# Shaping a nanobody for tRNA pseudouridine synthase C

Our target is tRNA pseudouridine synthase C from Marinobacter.

Here is the target sequence: MATHAMTLRIAVPMPQETLPLIYRDDHMVVVDKPANLLVHPSEIDRRETRSAMMILRDQLGQWVWPAHRLDRPTSGLLVFALDRDCARELAMAFQEHRVRKEYLAIVRGHPPLGGIIRHALTVKDDMGSRRNTDAEPQPALTLYHRLAHATADWAADKRYSTSRYALVRCRPATGRRHQLRRHLKHISHPIIGDSSYGKGPHNRAFAEAFGESRLYLHASDLWLNHPVTGAPIALSAPPPDAFLRVAGAFGWGESAMIRHGQAHVTKE

And here is our starting nanobody, numbered sequentially rather than by an antibody scheme: QVQLQESGGGLVQPGGSLRLSCAASGTIFSSDVMGWYRQAPGKERELVASIVRKNFTVYAESVEGRFTISRDNVKNTLYLQMNSLKPEDTAMYYCRDNDHGSWGQGTQVTVSS

Structure prediction before any mutation:
């Protein structure tokens, strides 16, 4: 009995949740954020301690500063600074639209092969500190193109015996709250799994078919200049397993979700 | 590792029928997404039909209404019933376990005029 104490009584550290690292250097880190995770706690007294910022802080053993945000249900590339000067430079780059972003989305219906969504969006306050105001809608612009489409043999909408879906790649040229979700709803092709802007019957059919409920929106590609060196950086997050499962069922192939000829992380 | 074995291919006249089977070794039918693909000479492999879990199905437009995919979890077998066959259906047919990325060896279907 005497030696069992050394092997058993030394507490095994609780497994630390970690985020997949896509890029890391001395100044910045880019992670692949899972769906249904906050970037930053919005209310401290709610005891919500599970956020990407907190997980990454514990994972790296140092403070981190998010340079931008993704919606809680959105997965994909999320940029953090490792010092305050880089945090400020990165935040400015995002605010001034000096960062190019692309997303993958699975939507209801068969949108056109490509298009431009120029539709101003009302200001939404996610904090509740601002009353719902009559402020003017803010300009917003999204480019998209359809990568693939399919017709599923299930009747989610009572009007039809089959259901139509598509894979789209989106480039938001502006960064309004919920922009892609609201823009895709605006053109009548809402994102699957969207509880705010989507279609409930189609969301339920997908969840039943694939066994997972999530927003099918993924921040897949990012182009920025390094905040210190100025070197161009191009990064990709792989399609989530949920996207690959749908692609397999619809025969889209994995290559439909990967950009060919996309630049590598560049040298400095 | 999943191993898949297709059978049931052959030569058939236009308008005829075939039933393809894909037997799986072990207990692989815990996989959610299974499918049938085909590849004609000189063409890319394309999805013919898929089944998600037990009863959510997807069909290529060219085969809808003529082909039926089904699965039997007791026998660990995936089926493709092919009716009203056309010369354009001539191809090597492959079974796929999408969750594991596994392919069978294929079974030839030839619809000769």
């Amino acid at each position: 009995m005497a030696t069992h104490a050394m092997t058993l009584r030394i507490a095994v550290p609780m497994p630390q949740e970690t985020l997949p690292l896509i890029y890391r250097d001395d100044h910045m880190v880019v992670v692949d954020k899972p769906a249904n995770l906050l970037v930053h706690p919005s209310e401290i007294d709610r005891r919500e301690t599970r956020s990407a910022m907190m997980i990454l802080r514990d994972q790296l053993g140092q403070w981190v500063w998010p340079a931008h945000r993704l919606d809680r249900p959105t997965s994909g590339l999320l940029v953090f600074a490792l010092d305050r000067d880089c945090a400020r430079e990165l935040a400015m780059a995002f605010q001034e639209h000096r960062v190019r972003k692309e997303y993958l989305a699975i939507v209801r219906g068969h949108p056109p092969l490509g298009g431009i969504i120029r539709h101003a969006l009302t200001v939404k306050d996610d904090m509740g500190s601002r009353r719902n105001t009559d402020a003017e809608p803010q300009p917003a612009l999204t480019l998209y193109h359809r990568l693939a489409h399919a017709t599923a043999d299930w009747a989610a909408d009572k009007r039809y015996s089959t259901s139509r879906y598509a894979l789209v790649r989106c480039r938001p040229a502006t960064g309004r709250r919920h922009q892609l979700r609201r823009h895709l709803k605006h053109i009548s092709h809402p994102i699957i799994g969207d509880s705010s802007y989507g279609k409930g019957p189609h969301n339920r059919a997908f969840a039943e078919a694939f066994g997972e409920s999530r927003l099918y929106l993924h921040a897949s590609d990012l182009w920025l200049n390094h905040p210190v060196t100025g070197a161009p950086i191009a990064l990709s997050a792989p399609p989530p397993d949920a996207f690959l499962r749908v692609a397999g069922a619809f025969g889209w192939g994995e290559s439909a979700m990967i950009r060919h000829g996309q630049a590598h992380v560049t040298k400095e | 590792q999943v191993q898949l074995q297709e059978s049931g291919g052959g030569l058939v006249q236009p308008g005829g029928s075939l039933r393809l089977s894909c037997a799986a070794s072990g207990t692989i039918f815990s996989s959610d997404v299974m499918g049938w693909y085909r590849q004609a000479p000189g063409k890319e492999r394309e999805l013919v039909a898929s089944i998600v879990r037990k009863n959510f199905t997807v069909y290529a437009e060219s085969v809808e209404g003529r082909f039926t995919i089904s699965r039997d979890n007791v026998k660990n077998t995936l089926y493709l019933q092919m009716n009203s066959l056309k010369p354009e259906d001539t191809a090597m047919y492959y079974c796929r376990d999408n969750d594991h990325g596994s392919w069978g060896q294929g079974t030839q279907v030839t619809v000769s005029s």

Every structure and binding effect you'll meet is a model's prediction, and experiments might tell a different story.

## 1. S50R/R53Y

Binding after S50R/R53Y is predicted to be far weaker than for the starting design, our current lead. Both swaps are in the binder's CDR2 loop. In the lead, little S50 rests against the target's A249 and hydrogen-bonds to its backbone, while R53 hydrogen-bonds to the backbone of the target's E208.

The model can't place the mutant reliably, so we have no new contacts to read. Arginine may crowd a spot that suits serine, or tyrosine may be a poor stand-in for arginine. With both changed at once, we can't say which.

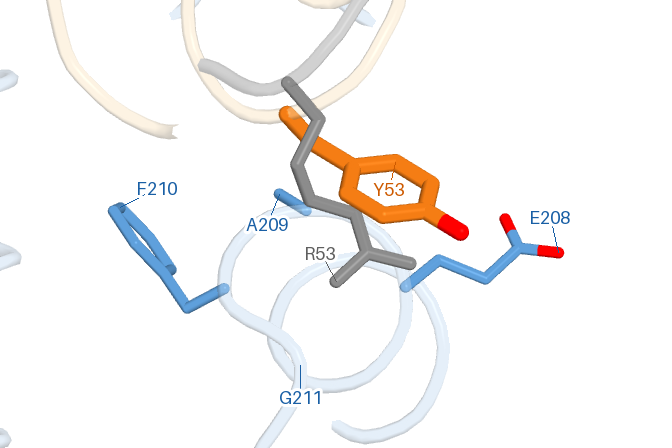
R53Y near the target's E208, A209, F210 and G211, with the mutant laid onto the earlier pose, the old side chain in gray, the new one in orange and target residues in blue. Only one of the repeated predictions is pictured each time, with dashes for its possible hydrogen bonds; only those that persist from model to model count as bonds in the text.

## 2. T57S

If we introduce T57S, the predicted verdict is weaker binding. The binder's T57, also in CDR2, holds the target's loop residue D153 both backbone to backbone and through a further hydrogen bond. Serine keeps only the backbone link.

Why, when it still has a hydroxyl? Threonine's extra methyl restricts how the side chain turns, and that probably helps aim the hydroxyl at D153. We keep the threonine.

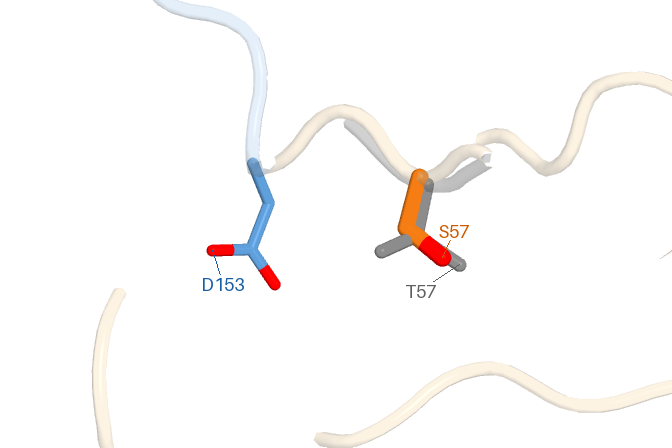
T57S beside the target's D153.

## 3. F56L

Next comes F56L, and predicted affinity for the target falls sharply. In the current lead, this CDR2 phenylalanine lies against the target's W154, E208 and A209, spanning the gap between a loop and a helix. With leucine, the model finds no placement it trusts.

Both side chains are hydrophobic, so greasiness alone seems insufficient. The broad, flat ring likely fits beside the tryptophan in a way that a smaller, branched group can't. F56 stays.

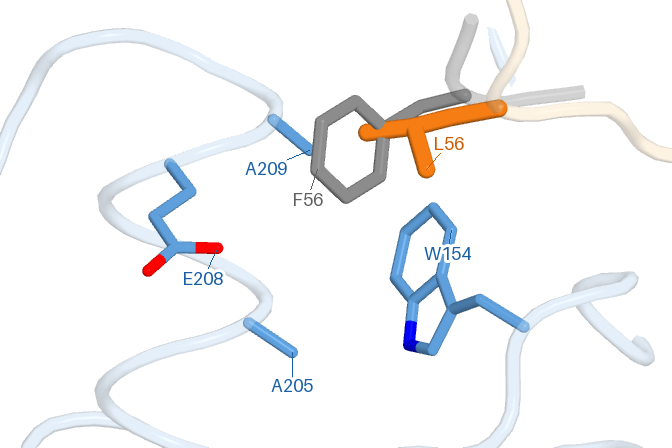
F56L among the target's W154, A205, E208 and A209.

## 4. Y59F

Put Y59F on the binder, and computed binding is about level with the current lead. Tyrosine at this CDR2 position leans on the target's D153, and phenylalanine does the same. All we've removed is a hydroxyl, so the ring appears to supply the contact. With nothing gained, we stay with tyrosine.

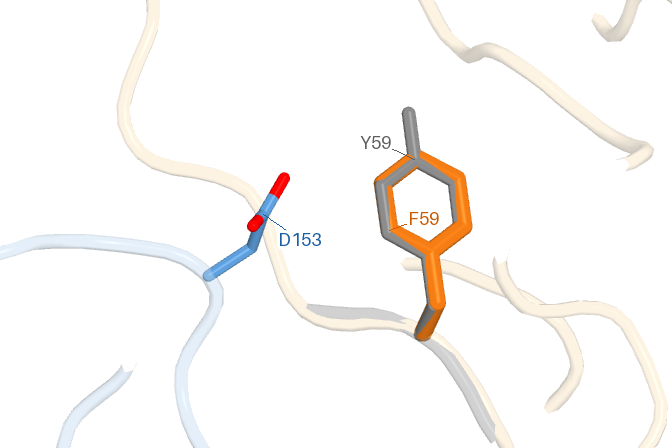
Y59F next to the target's D153.

## 5. R53Y

In this model, R53Y on its own appears to leave the binder far worse at binding the target. The lead has its hydrogen bond from R53 to the target's E208 backbone, whereas the mutant's whole placement is uncertain.

So this swap is enough to cause a drop like our first mutant's, and S50R by itself remains untested. E208 lies near the end of a helix, where exposed backbone carbonyls welcome a flexible, positively charged donor. A stiff, neutral ring is plausibly a poor match, and we leave it behind.

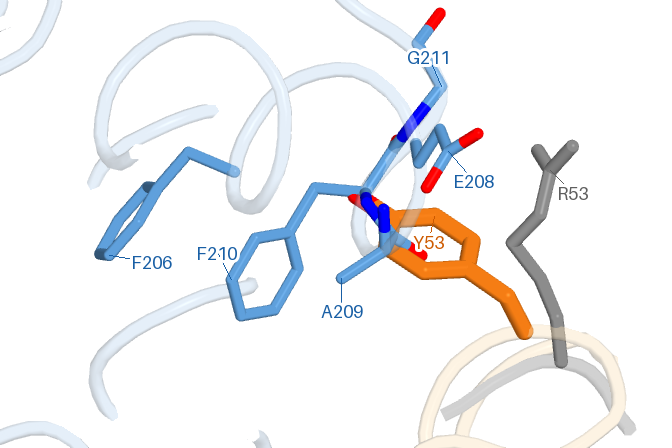
R53Y, with the mutant laid onto the earlier pose, near the target's F206, E208, A209, F210 and G211.

## 6. N55R

With N55R in place, the binder is predicted to outperform the current lead. The asparagine, again in CDR2, has no lasting contact with the target. Arginine is longer and positively charged, and it forms a salt bridge with the target's E208. Nearby, the binder's R53 picks up a hydrogen bond to the backbone of the target's A209.

The simplest reading is that an idle position now reaches an acidic partner. We carry N55R forward, and this mutant becomes the current lead.

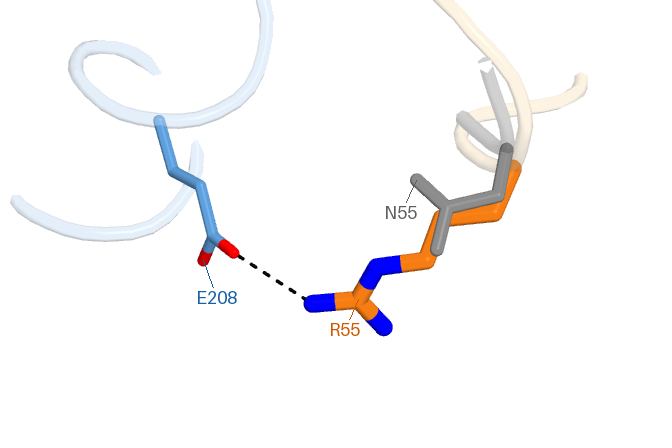
N55R and the target's E208.

## 7. T57Y/V58F

After T57Y/V58F, modelled binding is much weaker. In the lead, the binder's T57 hydrogen-bonds to the target's D153, and its neighbor V58 sits against the target's A152 and F250. Replace both with aromatic rings, and the model no longer settles on a dependable complex.

Perhaps the extra bulk pushes this stretch of CDR2 away from its backbone pairing with D153. We can't divide the blame between the swaps, and we keep neither.

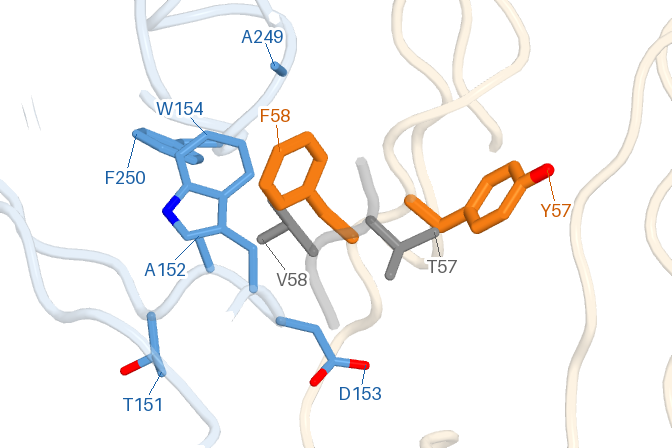
T57Y/V58F facing the target's T151, A152, D153, W154, A249 and F250.

## 8. V52T/R53K

If we bring in V52T/R53K, the model's verdict is severely impaired binding. In the lead's CDR2, V52 nestles against the target's A209 and F210, and R53 hydrogen-bonds to the backbones of E208 and A209. The mutant's position is too uncertain for us to compare contacts.

Threonine has roughly valine's shape, but it brings a hydroxyl to a hydrophobic patch, which could be costly. Lysine keeps the charge with a shorter reach. This pair alone can't separate those effects, and the lead stands.

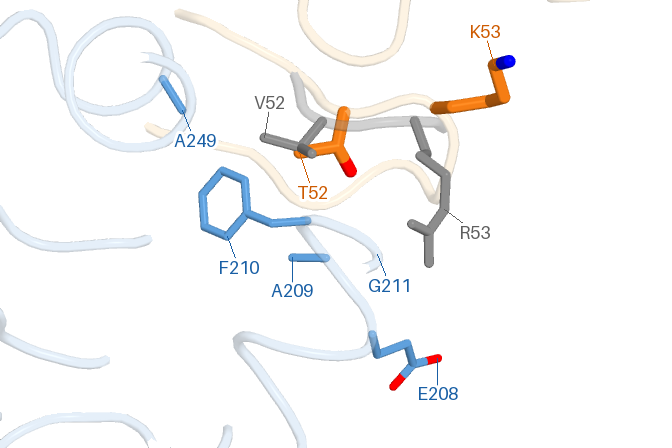
V52T/R53K, with the mutant laid onto the earlier pose, near the target's E208, A209, F210, G211 and A249.

## 9. R53L/T57H

Now we have R53L/T57H, and expected affinity worsens greatly. Once more, no trustworthy arrangement emerges. Leucine's side chain can't donate the hydrogen bonds that the binder's R53 gives the target's backbone, and histidine puts a ring where T57 meets the target's D153.

We've seen each position prove sensitive on its own, so either swap could be responsible. Neither goes forward.

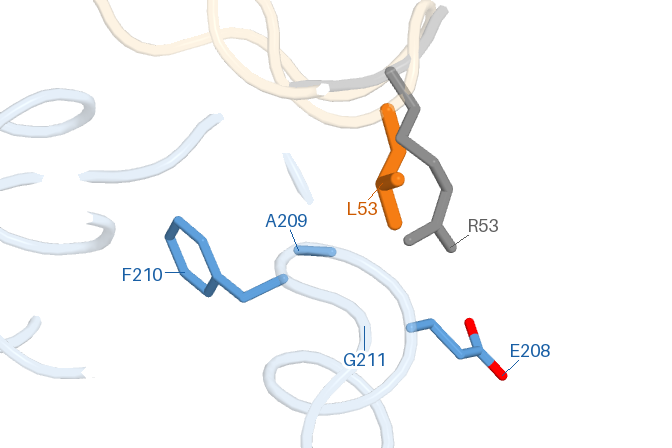
R53L near the target's E208, A209, F210 and G211.

## 10. V33I

Over in CDR1, V33I on the binder sends predicted binding up against the current lead. Valine here touches the target's R245 and A249. Isoleucine keeps those contacts and, with one more carbon, also reaches F210. Meanwhile D99, in the binder's CDR3, gains a salt bridge with R245.

It looks as though there is a little hydrophobic space to fill between the target's helices, and the new salt bridge may help as well. V33I joins N55R in the lead.

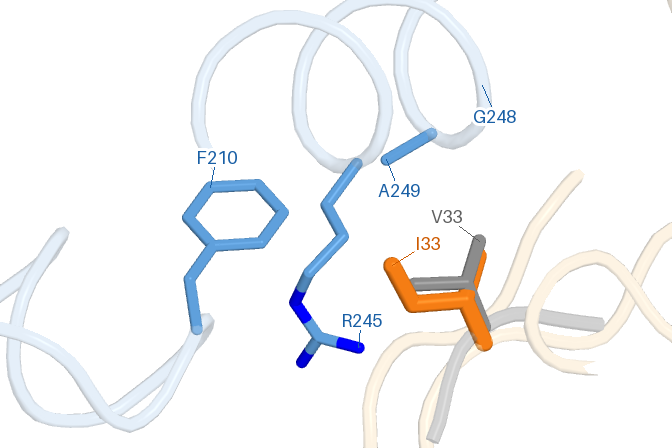
V33I among the target's F210, R245, G248 and A249.

## 11. D32K/I33P

In the model, D32K/I33P seems to make the nanobody a much poorer binder. The lead's CDR1 offers a salt bridge from D32 to the target's R245, plus I33's contacts with F210, R245 and A249. In the mutant, neither position holds on to the target. The binder also loses D99's salt bridge to R245 and R53's hydrogen bond to A209.

Lysine puts a positive charge near an arginine, while proline shortens the side chain and constrains the backbone. Either could unsettle this region, and we drop both.

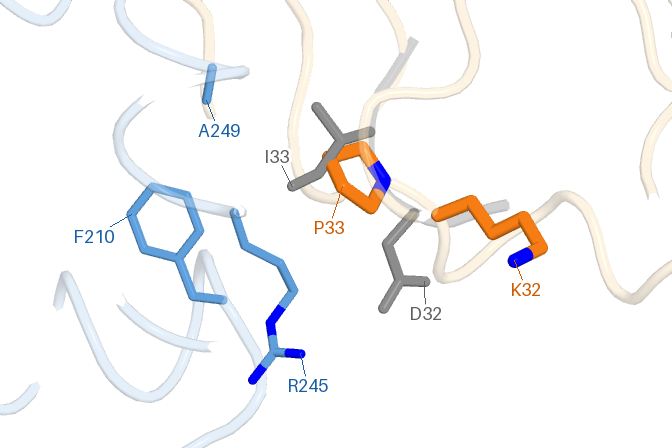
D32K/I33P opposite the target's F210, R245 and A249.

## 12. F56L

With F56L placed in the lead that now carries V33I/N55R, the binder is predicted to underperform by a wide margin. This time we can inspect the contacts. Leucine keeps the target's W154 and A209, loses E208, and picks up A152 and F250. The binder's R55 now also rests against E208, while R53 gives up its bond to A209.

Notice that leucine finds new neighbors and still fares badly. The contacts don't fully explain so large a drop, but seeing it in two backgrounds suggests that the ring's shape matters. We keep F56.

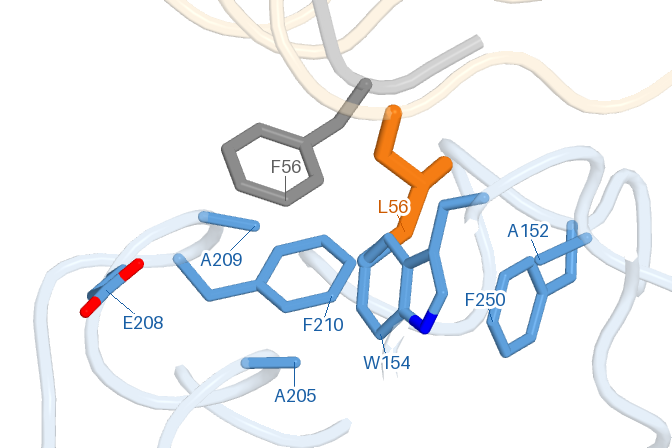
F56L among the target's A152, W154, A205, E208, A209, F210 and F250.

## 13. V52I/R53K

Binding after V52I/R53K is computed to be stronger. The binder's I52 keeps valine's contacts with the target's A209 and F210, and extends to W154 and A249. K53 retains the hydrogen bond to the E208 backbone, though it lacks arginine's bond and contact with A209.

Now think back to V52T/R53K. Lysine is in both mutants, so it can evidently be tolerated, and suspicion falls on the polar threonine. Better hydrophobic filling is a plausible source of the gain here, although neither swap is tested alone. Both enter the current lead.

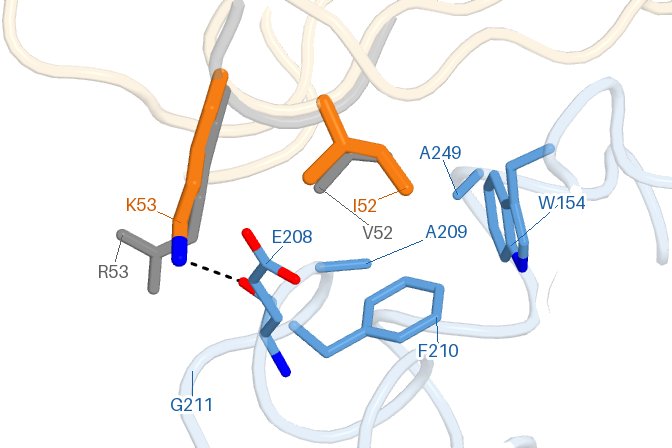
V52I/R53K beside the target's W154, E208, A209, F210, G211 and A249.

## 14. N98Y/G101D

If we add N98Y/G101D, both in CDR3, the predicted verdict is weaker binding. The binder's position 98 touches the target's G248 whether it is asparagine or tyrosine, and position 101 has no persistent target contact either way.

The contacts don't explain this result. The larger ring or the loss of a flexible glycine might alter the loop, but that's speculation. The lead is unchanged.

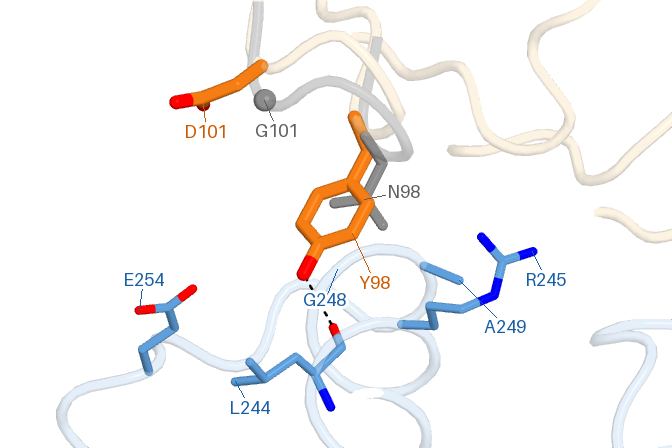
N98Y/G101D with the target's L244, R245, G248, A249 and E254.

## What this target wants

Our best design carries V33I/V52I/R53K/N55R. It is predicted to bind far better than the starting nanobody, and the model is confident about its interface.

Here is its sequence: QVQLQESGGGLVQPGGSLRLSCAASGTIFSSDIMGWYRQAPGKERELVASIIKKRFTVYAESVEGRFTISRDNVKNTLYLQMNSLKPEDTAMYYCRDNDHGSWGQGTQVTVSS

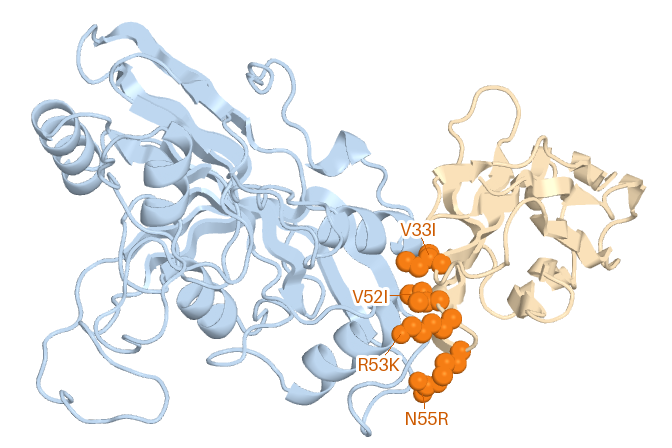
The whole final complex, with the target in pale blue, the binder in pale orange and the side chains that differ from the start as orange spheres.

So what do the predictions favor? First, a well-filled hydrophobic center. The binder's I33 and I52 both meet the target's F210 and A249, and F56 lays an aromatic ring against W154. The binder's V58 and framework residue L47 cover the target's F250.

Second, they favor complementary charges around that center. On the binder, positive R55 pairs with the target's E208, while acidic D32 and D99 pair with the target's R245.

Third, they favor keeping the hydrogen bonds. That means threonine at binder position 57 for the target's D153, and arginine or lysine at 53 for the E208 backbone. The binder's S50 and Y37 bond to the backbones of A249 and G248, though neither is tested alone. At binder position 59, tyrosine and phenylalanine serve about equally.

The clearest swaps to avoid are R53Y, F56L and T57S. With less certainty, because these come paired with other swaps, the predictions also discourage a polar residue at binder position 52, bulky rings at 57 and 58, lysine at 32 and proline at 33.